# Side-chain changes in a minibinder against a GAD-related domain-containing protein

The target is a GAD-related domain-containing protein from Eubacteriales.

Target sequence: MNTVALQDFQSYAKVNDNVINKFKNKISKTLLKIWQNYGLGTFMNGYIKVINPDDYQSIIDNTYFPYKDAVPIFVTAFGDIITLESGEYISIMYFRYGKCELMLKDFDFF

Starting minibinder sequence: SERLERIRFLGEVYLEILKAHPDMSAEEGIELFRKLVGSLGLSKEEARRLFESLMDYAVENLGMTLEQRAEWKKKVEEMVN

Modelled complex:
Amino acid sequence: MNTVALQDFQSYAKVNDNVINKFKNKISKTLLKIWQNYGLGTFMNGYIKVINPDDYQSIIDNTYFPYKDAVPIFVTAFGDIITLESGEYISIMYFRYGKCELMLKDFDFF
Amino acid sequence: SERLERIRFLGEVYLEILKAHPDMSAEEGIELFRKLVGSLGLSKEEARRLFESLMDYAVENLGMTLEQRAEWKKKVEEMVN
């Protein structure tokens, strides 16, 4: 079985235990494994940056925010902030349009 | 499996990016898809399957037309060949 992780991840820091403990029940299993196996860094040739949610909370607090439990997890090269809501649902906050939209989680890969 | 869950998770991130950038050209969208495929370490067949699943969603939910899907499909076949 191929269990290969993110091929092009470039780490710049580990996620310390305080951050993991604070957020482990607010994020998906997949993100937790990314934090544990790779840490903070970039992938998709730098298009996606895995961020520490504490570094972005003030931006979330100072903008329109439809869900109180949203956790910022990624920043894109386009300047979007991607959040997890209720530990499972991915949404995006993009400053150009001033919107925050939920994404339907269910789609068929295969 | 953990691999399939990662593919699903990052496929959802890709769709969210498409939704946030409705003016993204086929060239831009496929280049970003190439980077996703590279990060996930997908085979050519896996990449084609993921692409079709993502495009199904985009047509059904994100306003992608069948003409746009055909254009994007042409470019993804160039990418994987």

All structures and effects on binding described here are computed predictions, and none has been tested by experiment.

1. Changing N to S at position 61, in the binder's third helix, makes the design rank higher than the starting sequence. Neither side chain keeps a steady contact with the target, and elsewhere binder E12 stops packing against target I90. The contacts therefore do not explain the gain. The design with S61 becomes the baseline.

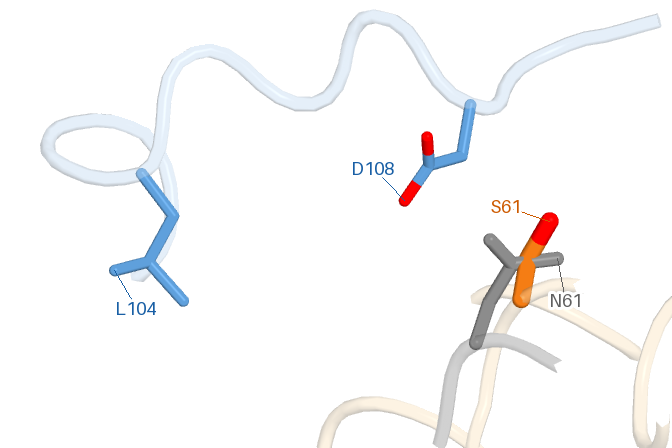
N to S at position 61, with the old side chain in gray, the new one in orange, and target L104 and D108 in blue. Each close-up shows one of several predicted models, with close polar atoms joined by dashes; the text follows the consensus of the predictions, so the two can differ.

2. With H to Y at position 21, in the loop after the first helix, predicted affinity falls sharply. Binder H21 lies against target F78 and Y94 and forms a hydrogen bond with target D80, whereas the Y21 design cannot be placed reliably on the target. Tyrosine is also aromatic, but it is longer and probably cannot reproduce that bond within the same space. H21 stays.

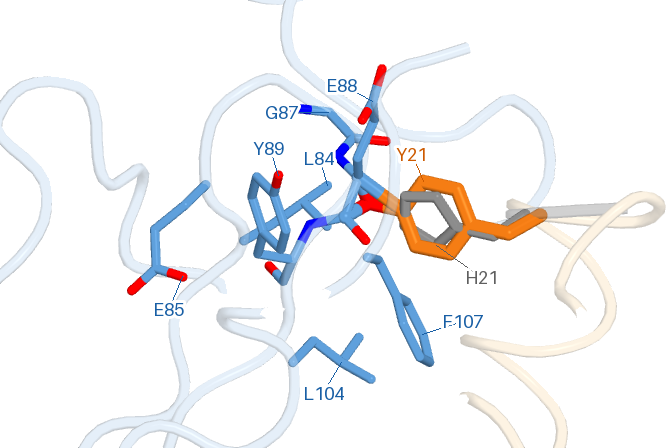
H to Y at position 21, with the old binder overlaid on the new pose and target residues including L84, Y89, L104 and F107.

3. Changing G to N at position 38, in the second helix, strengthens the modelled interaction. Both residues only graze target Q7 in this comparison, so no new contact accounts for the result. One possibility is that replacing a flexible glycine steadies this part of the binder. N38 joins S61 in the baseline.

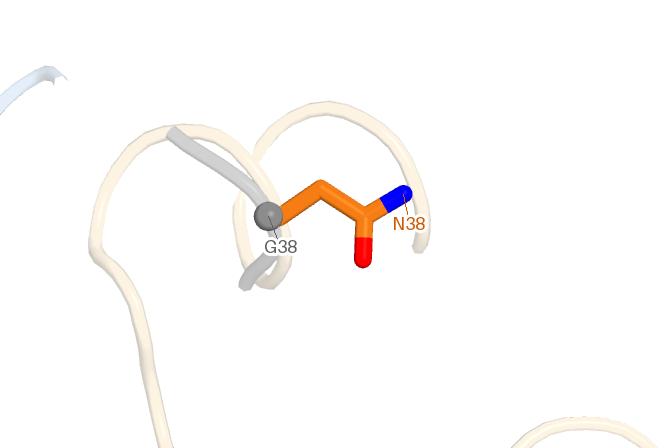
G to N at position 38, with no target residue near enough to be drawn.

4. The design with I to E at position 17, in the first helix, ranks far lower. Binder I17 packs against target Y47 and T76, and with glutamate there the model finds no convincing binding arrangement. The likely cost is that of replacing a branched nonpolar group with a charge that would have to shed water to enter the interface. The baseline keeps I17.

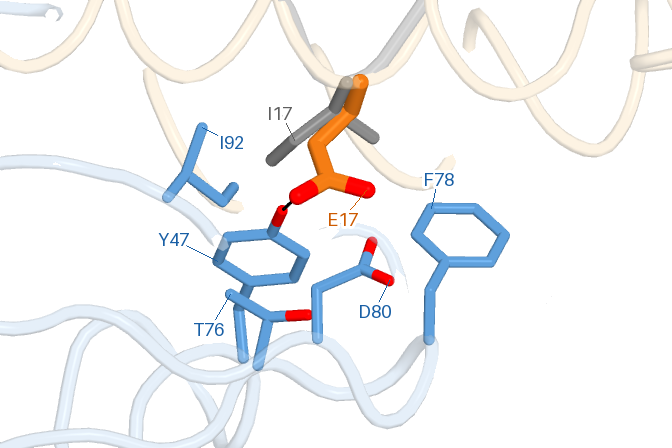
I to E at position 17, with the old binder overlaid on the new pose and target Y47, T76, F78, D80 and I92.

5. When L changes to W at position 10, also in the first helix, the modelled interaction gets much weaker. Binder L10 rests on F43 and F74, two aromatic residues in the target's strands, while the placement of the W10 design is uncertain. Both side chains are hydrophobic, which suggests that the problem is size: the double ring of tryptophan may not fit where leucine does. L10 is retained.

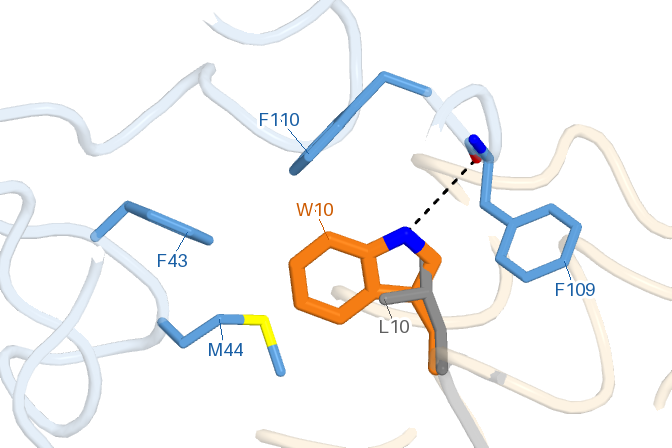
L to W at position 10, with the old binder overlaid on the new pose and target F43, M44, F109 and F110.

6. Changing K to R at position 35, in the second helix, leaves predicted affinity about the same. Both long, positive side chains pack against target M44 and N45, and arginine adds a hydrogen bond to the backbone of N45. Elsewhere, binder S39 trades its packing on target M44 for a hydrogen bond to that residue's backbone, and binder K19 loses its packing and salt bridge with target E101. These gains and losses may cancel. The baseline keeps K35.

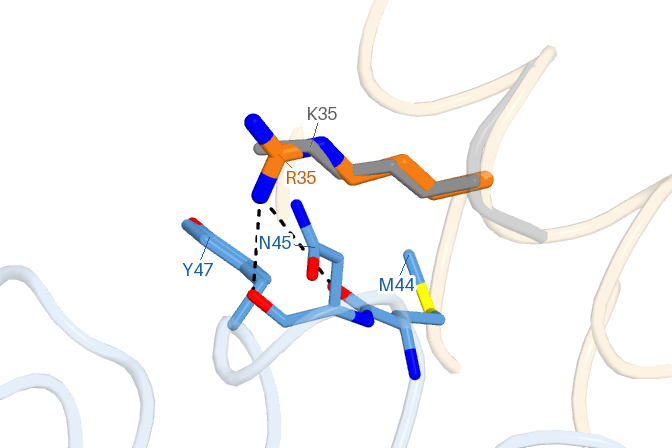
K to R at position 35, shown with target M44, N45 and Y47.

7. A change of S to Y at position 53, in the third helix, brings a large fall in predicted affinity. Binder S53 sits against target F107 and F109 and hydrogen-bonds to the backbone of target D108. No dependable pose emerges with tyrosine. Serine must be close to a backbone to bond with it, so there is probably little room for a ring. S53 remains.

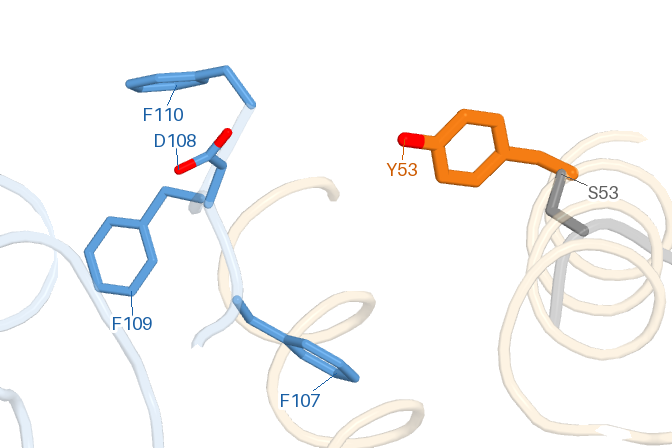
S to Y at position 53, shown with target F107, D108, F109 and F110.

8. With R to Y at position 8, in the first helix, the design ranks about level with the baseline. Binder R8 leans on target F109, but Y8 finds no lasting partner. Binder I17 gains a contact with target I82, while binder M24, E46 and Y57 lose theirs with target F78, F110 and L104, respectively. The arginine's contact thus appears dispensable, but the change offers no advantage and is not carried forward.

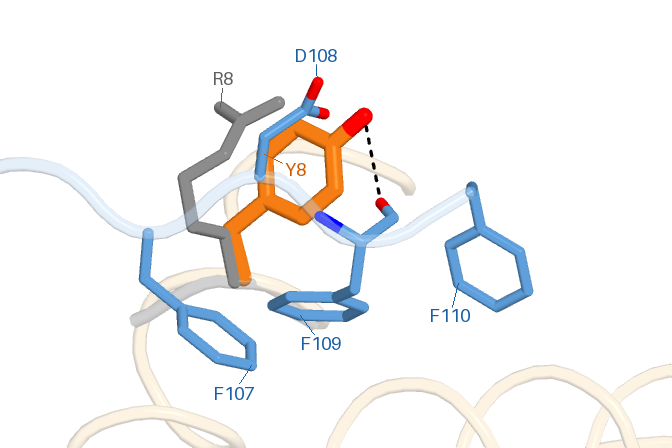
R to Y at position 8, shown with target F107, D108, F109 and F110.

9. Changing R to P at position 3, near the start of the first helix, greatly weakens the modelled interaction. Binder R3 only brushes target T3, so losing that contact hardly explains why the P3 design has no well-defined position on the target. Proline restricts the backbone and lacks an amide hydrogen, and it may alter how the helix begins. R3 stays.

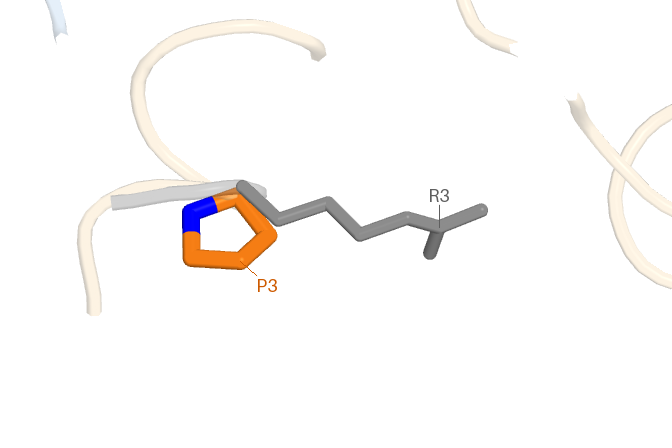
R to P at position 3, with the old binder overlaid on the new pose and no target residue near enough to be drawn.

10. The design with Y to F at position 57, in the third helix, ranks much lower. Binder Y57 packs against target L104 and F107, and the F57 design cannot be docked with confidence. The change removes only a hydroxyl group, which makes no evident hydrogen bond to the target, so the contacts leave the size of the loss unexplained. Y57 is kept.

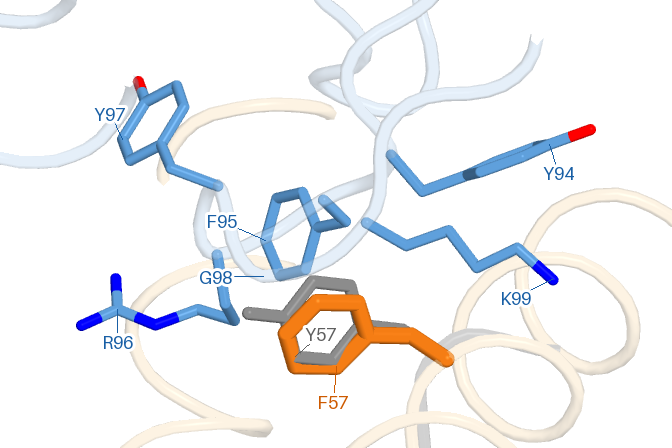
Y to F at position 57, with the old binder overlaid on the new pose and target residues Y94 through K99.

11. After a change of L to F at position 4, in the first helix, predicted affinity falls steeply. Binder L4 rests against target F110, whereas F4 holds no steady contact. Binder F9, L10 and E46 also lose their packing with target L84, F74 and F110, respectively. The rigid ring may disturb how the helix sits, spreading the cost beyond the changed residue. The baseline retains L4.

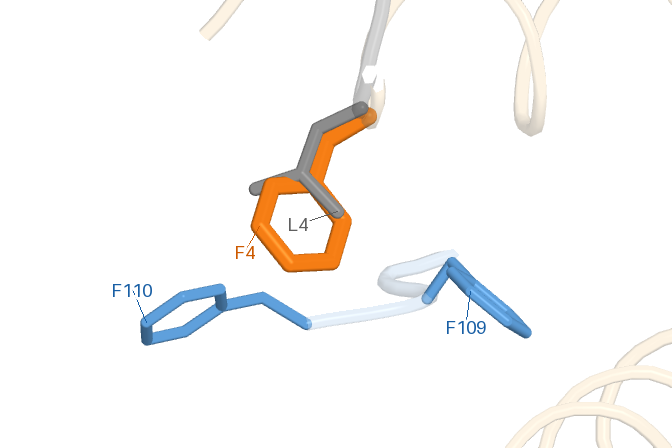
L to F at position 4, shown with target F109 and F110.

12. With H to R at loop position 21, the modelled interaction gets far weaker. Binder H21 contacts target F78 and hydrogen-bonds to target D80, while the R21 design yields no trustworthy pose. Arginine could in principle pair with aspartate, but a complementary charge does not appear sufficient. Together with the tyrosine result, this suggests that the site favors histidine's compact shape and bonding geometry. H21 again stays.

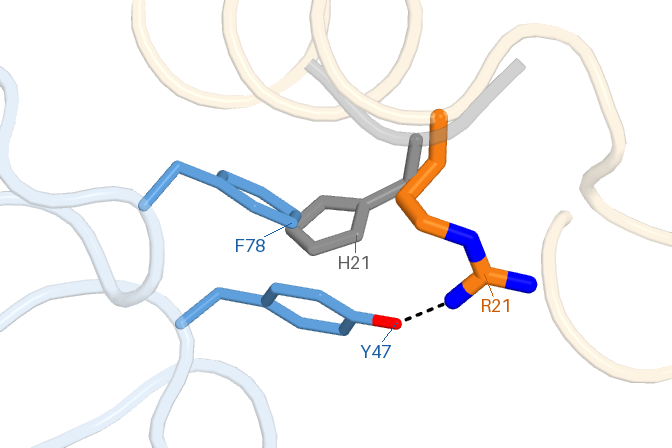
H to R at position 21, with the old binder overlaid on the new pose and target Y47 and F78.

13. Changing S to F at position 39, in the second helix, puts the design far lower in rank. Binder S39 makes a backbone-to-backbone hydrogen bond with target Q7, hydrogen-bonds to target D8 and packs against target M44. With phenylalanine, the binder's placement becomes unreliable. The ring has no hydroxyl to offer D8, and its bulk may hold the two backbones apart. S39 is retained.

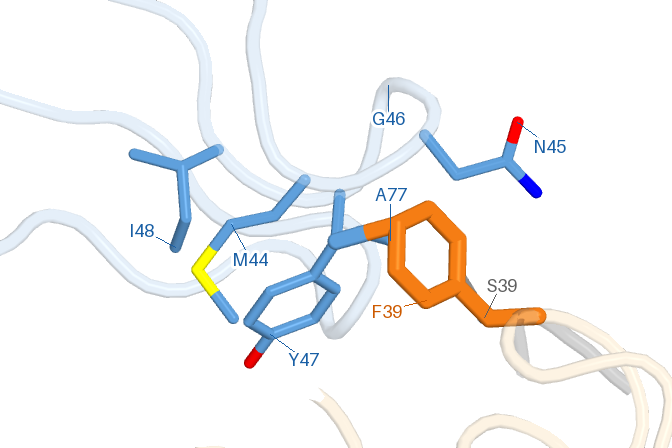
S to F at position 39, with the old binder overlaid on the new pose and target M44 through I48 and A77.

14. When E changes to Q at position 5, in the first helix, the modelled interaction is essentially unchanged. Either side chain makes only glancing contact with target T30. Elsewhere, binder R6 gains packing with target L6, and binder Y57 loses it with target L104. The negative charge seems to matter little at this peripheral position, and the baseline keeps E5.

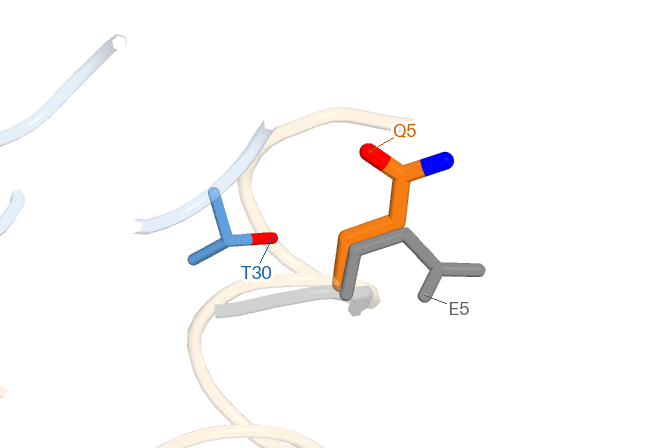
E to Q at position 5, shown with target T30.

15. With R to L at position 6, in the first helix, predicted affinity rises. Binder R6 lies against target A5, whereas the new leucine packs against target L6 and I34, a nonpolar pair that plausibly suits it better than a charged side chain. The binder also shifts, and its L4, I7 and E12 lose contact with target F110, F109 and F107, respectively. The new packing appears to outweigh those losses, and the change enters the baseline.

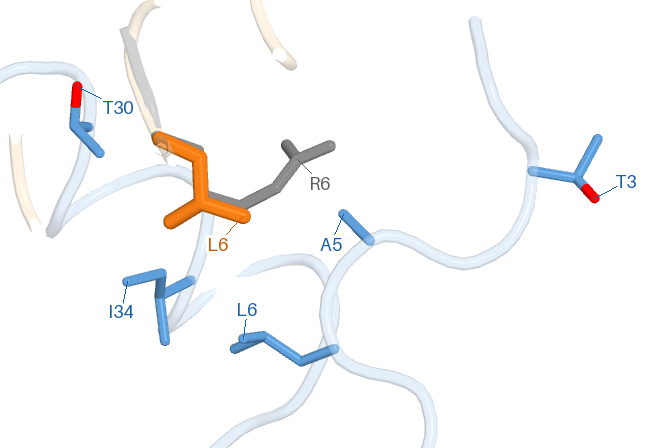
R to L at position 6, shown with target T3, A5, L6, T30 and I34.

16. Changing S to H at position 39, in the second helix, makes the modelled interaction much weaker. Binder S39 still hydrogen-bonds to target Q7 and D8 and touches target M44, but the H39 design settles into no reliable arrangement. Histidine can form hydrogen bonds and yet, like phenylalanine, fares poorly, which points to bulk as the shared problem. The baseline keeps S39.

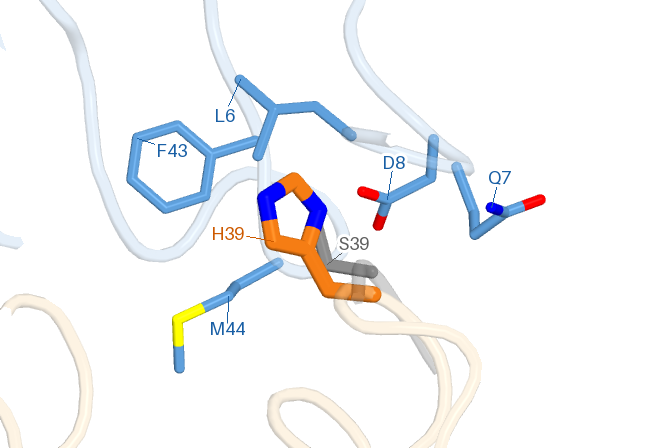
S to H at position 39, shown with target L6, Q7, D8, F43 and M44.

The best design combines R to L at position 6, G to N at position 38 and N to S at position 61. It ranks far higher than the starting design, and its interface is predicted with confidence.

Final minibinder sequence: SERLELIRFLGEVYLEILKAHPDMSAEEGIELFRKLVNSLGLSKEEARRLFESLMDYAVESLGMTLEQRAEWKKKVEEMVN

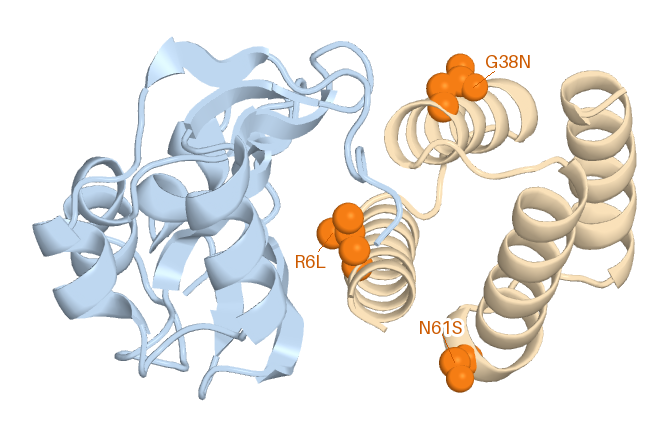
The whole final complex, with the target in pale blue, the binder in pale orange and the side chains that differ from the start as orange spheres.

The predictions favor a binder whose first helix presents a closely fitted hydrophobic face. Binder L6 meets target L6 and I34, while binder F9, L10, V13 and I17 cover a surface that includes target F43, Y47, F74, T76, I82, L84 and I90. Binder E16 and A20 extend the packing to target I92 and Y94. Polar contacts flank this face: binder E2 forms a salt bridge with target K33, and binder H21 hydrogen-bonds to target D80 beside F78.

On the second helix, the favored design gathers L32, K35 and L36 around target M44, with arginine tolerated at position 35. The backbones of binder N38 and S39 bond to target Q7, and the small, polar S39 also bonds to target D8. Serine is favored at binder position 61 without any steady target contact.

The predictions disfavor larger side chains at binder positions 10, 21, 39 and 53, a negative charge at 17 and proline at 3. They also favor keeping binder L4 and Y57 over phenylalanine, although both comparisons precede the shift in pose and neither residue is among the final contacts.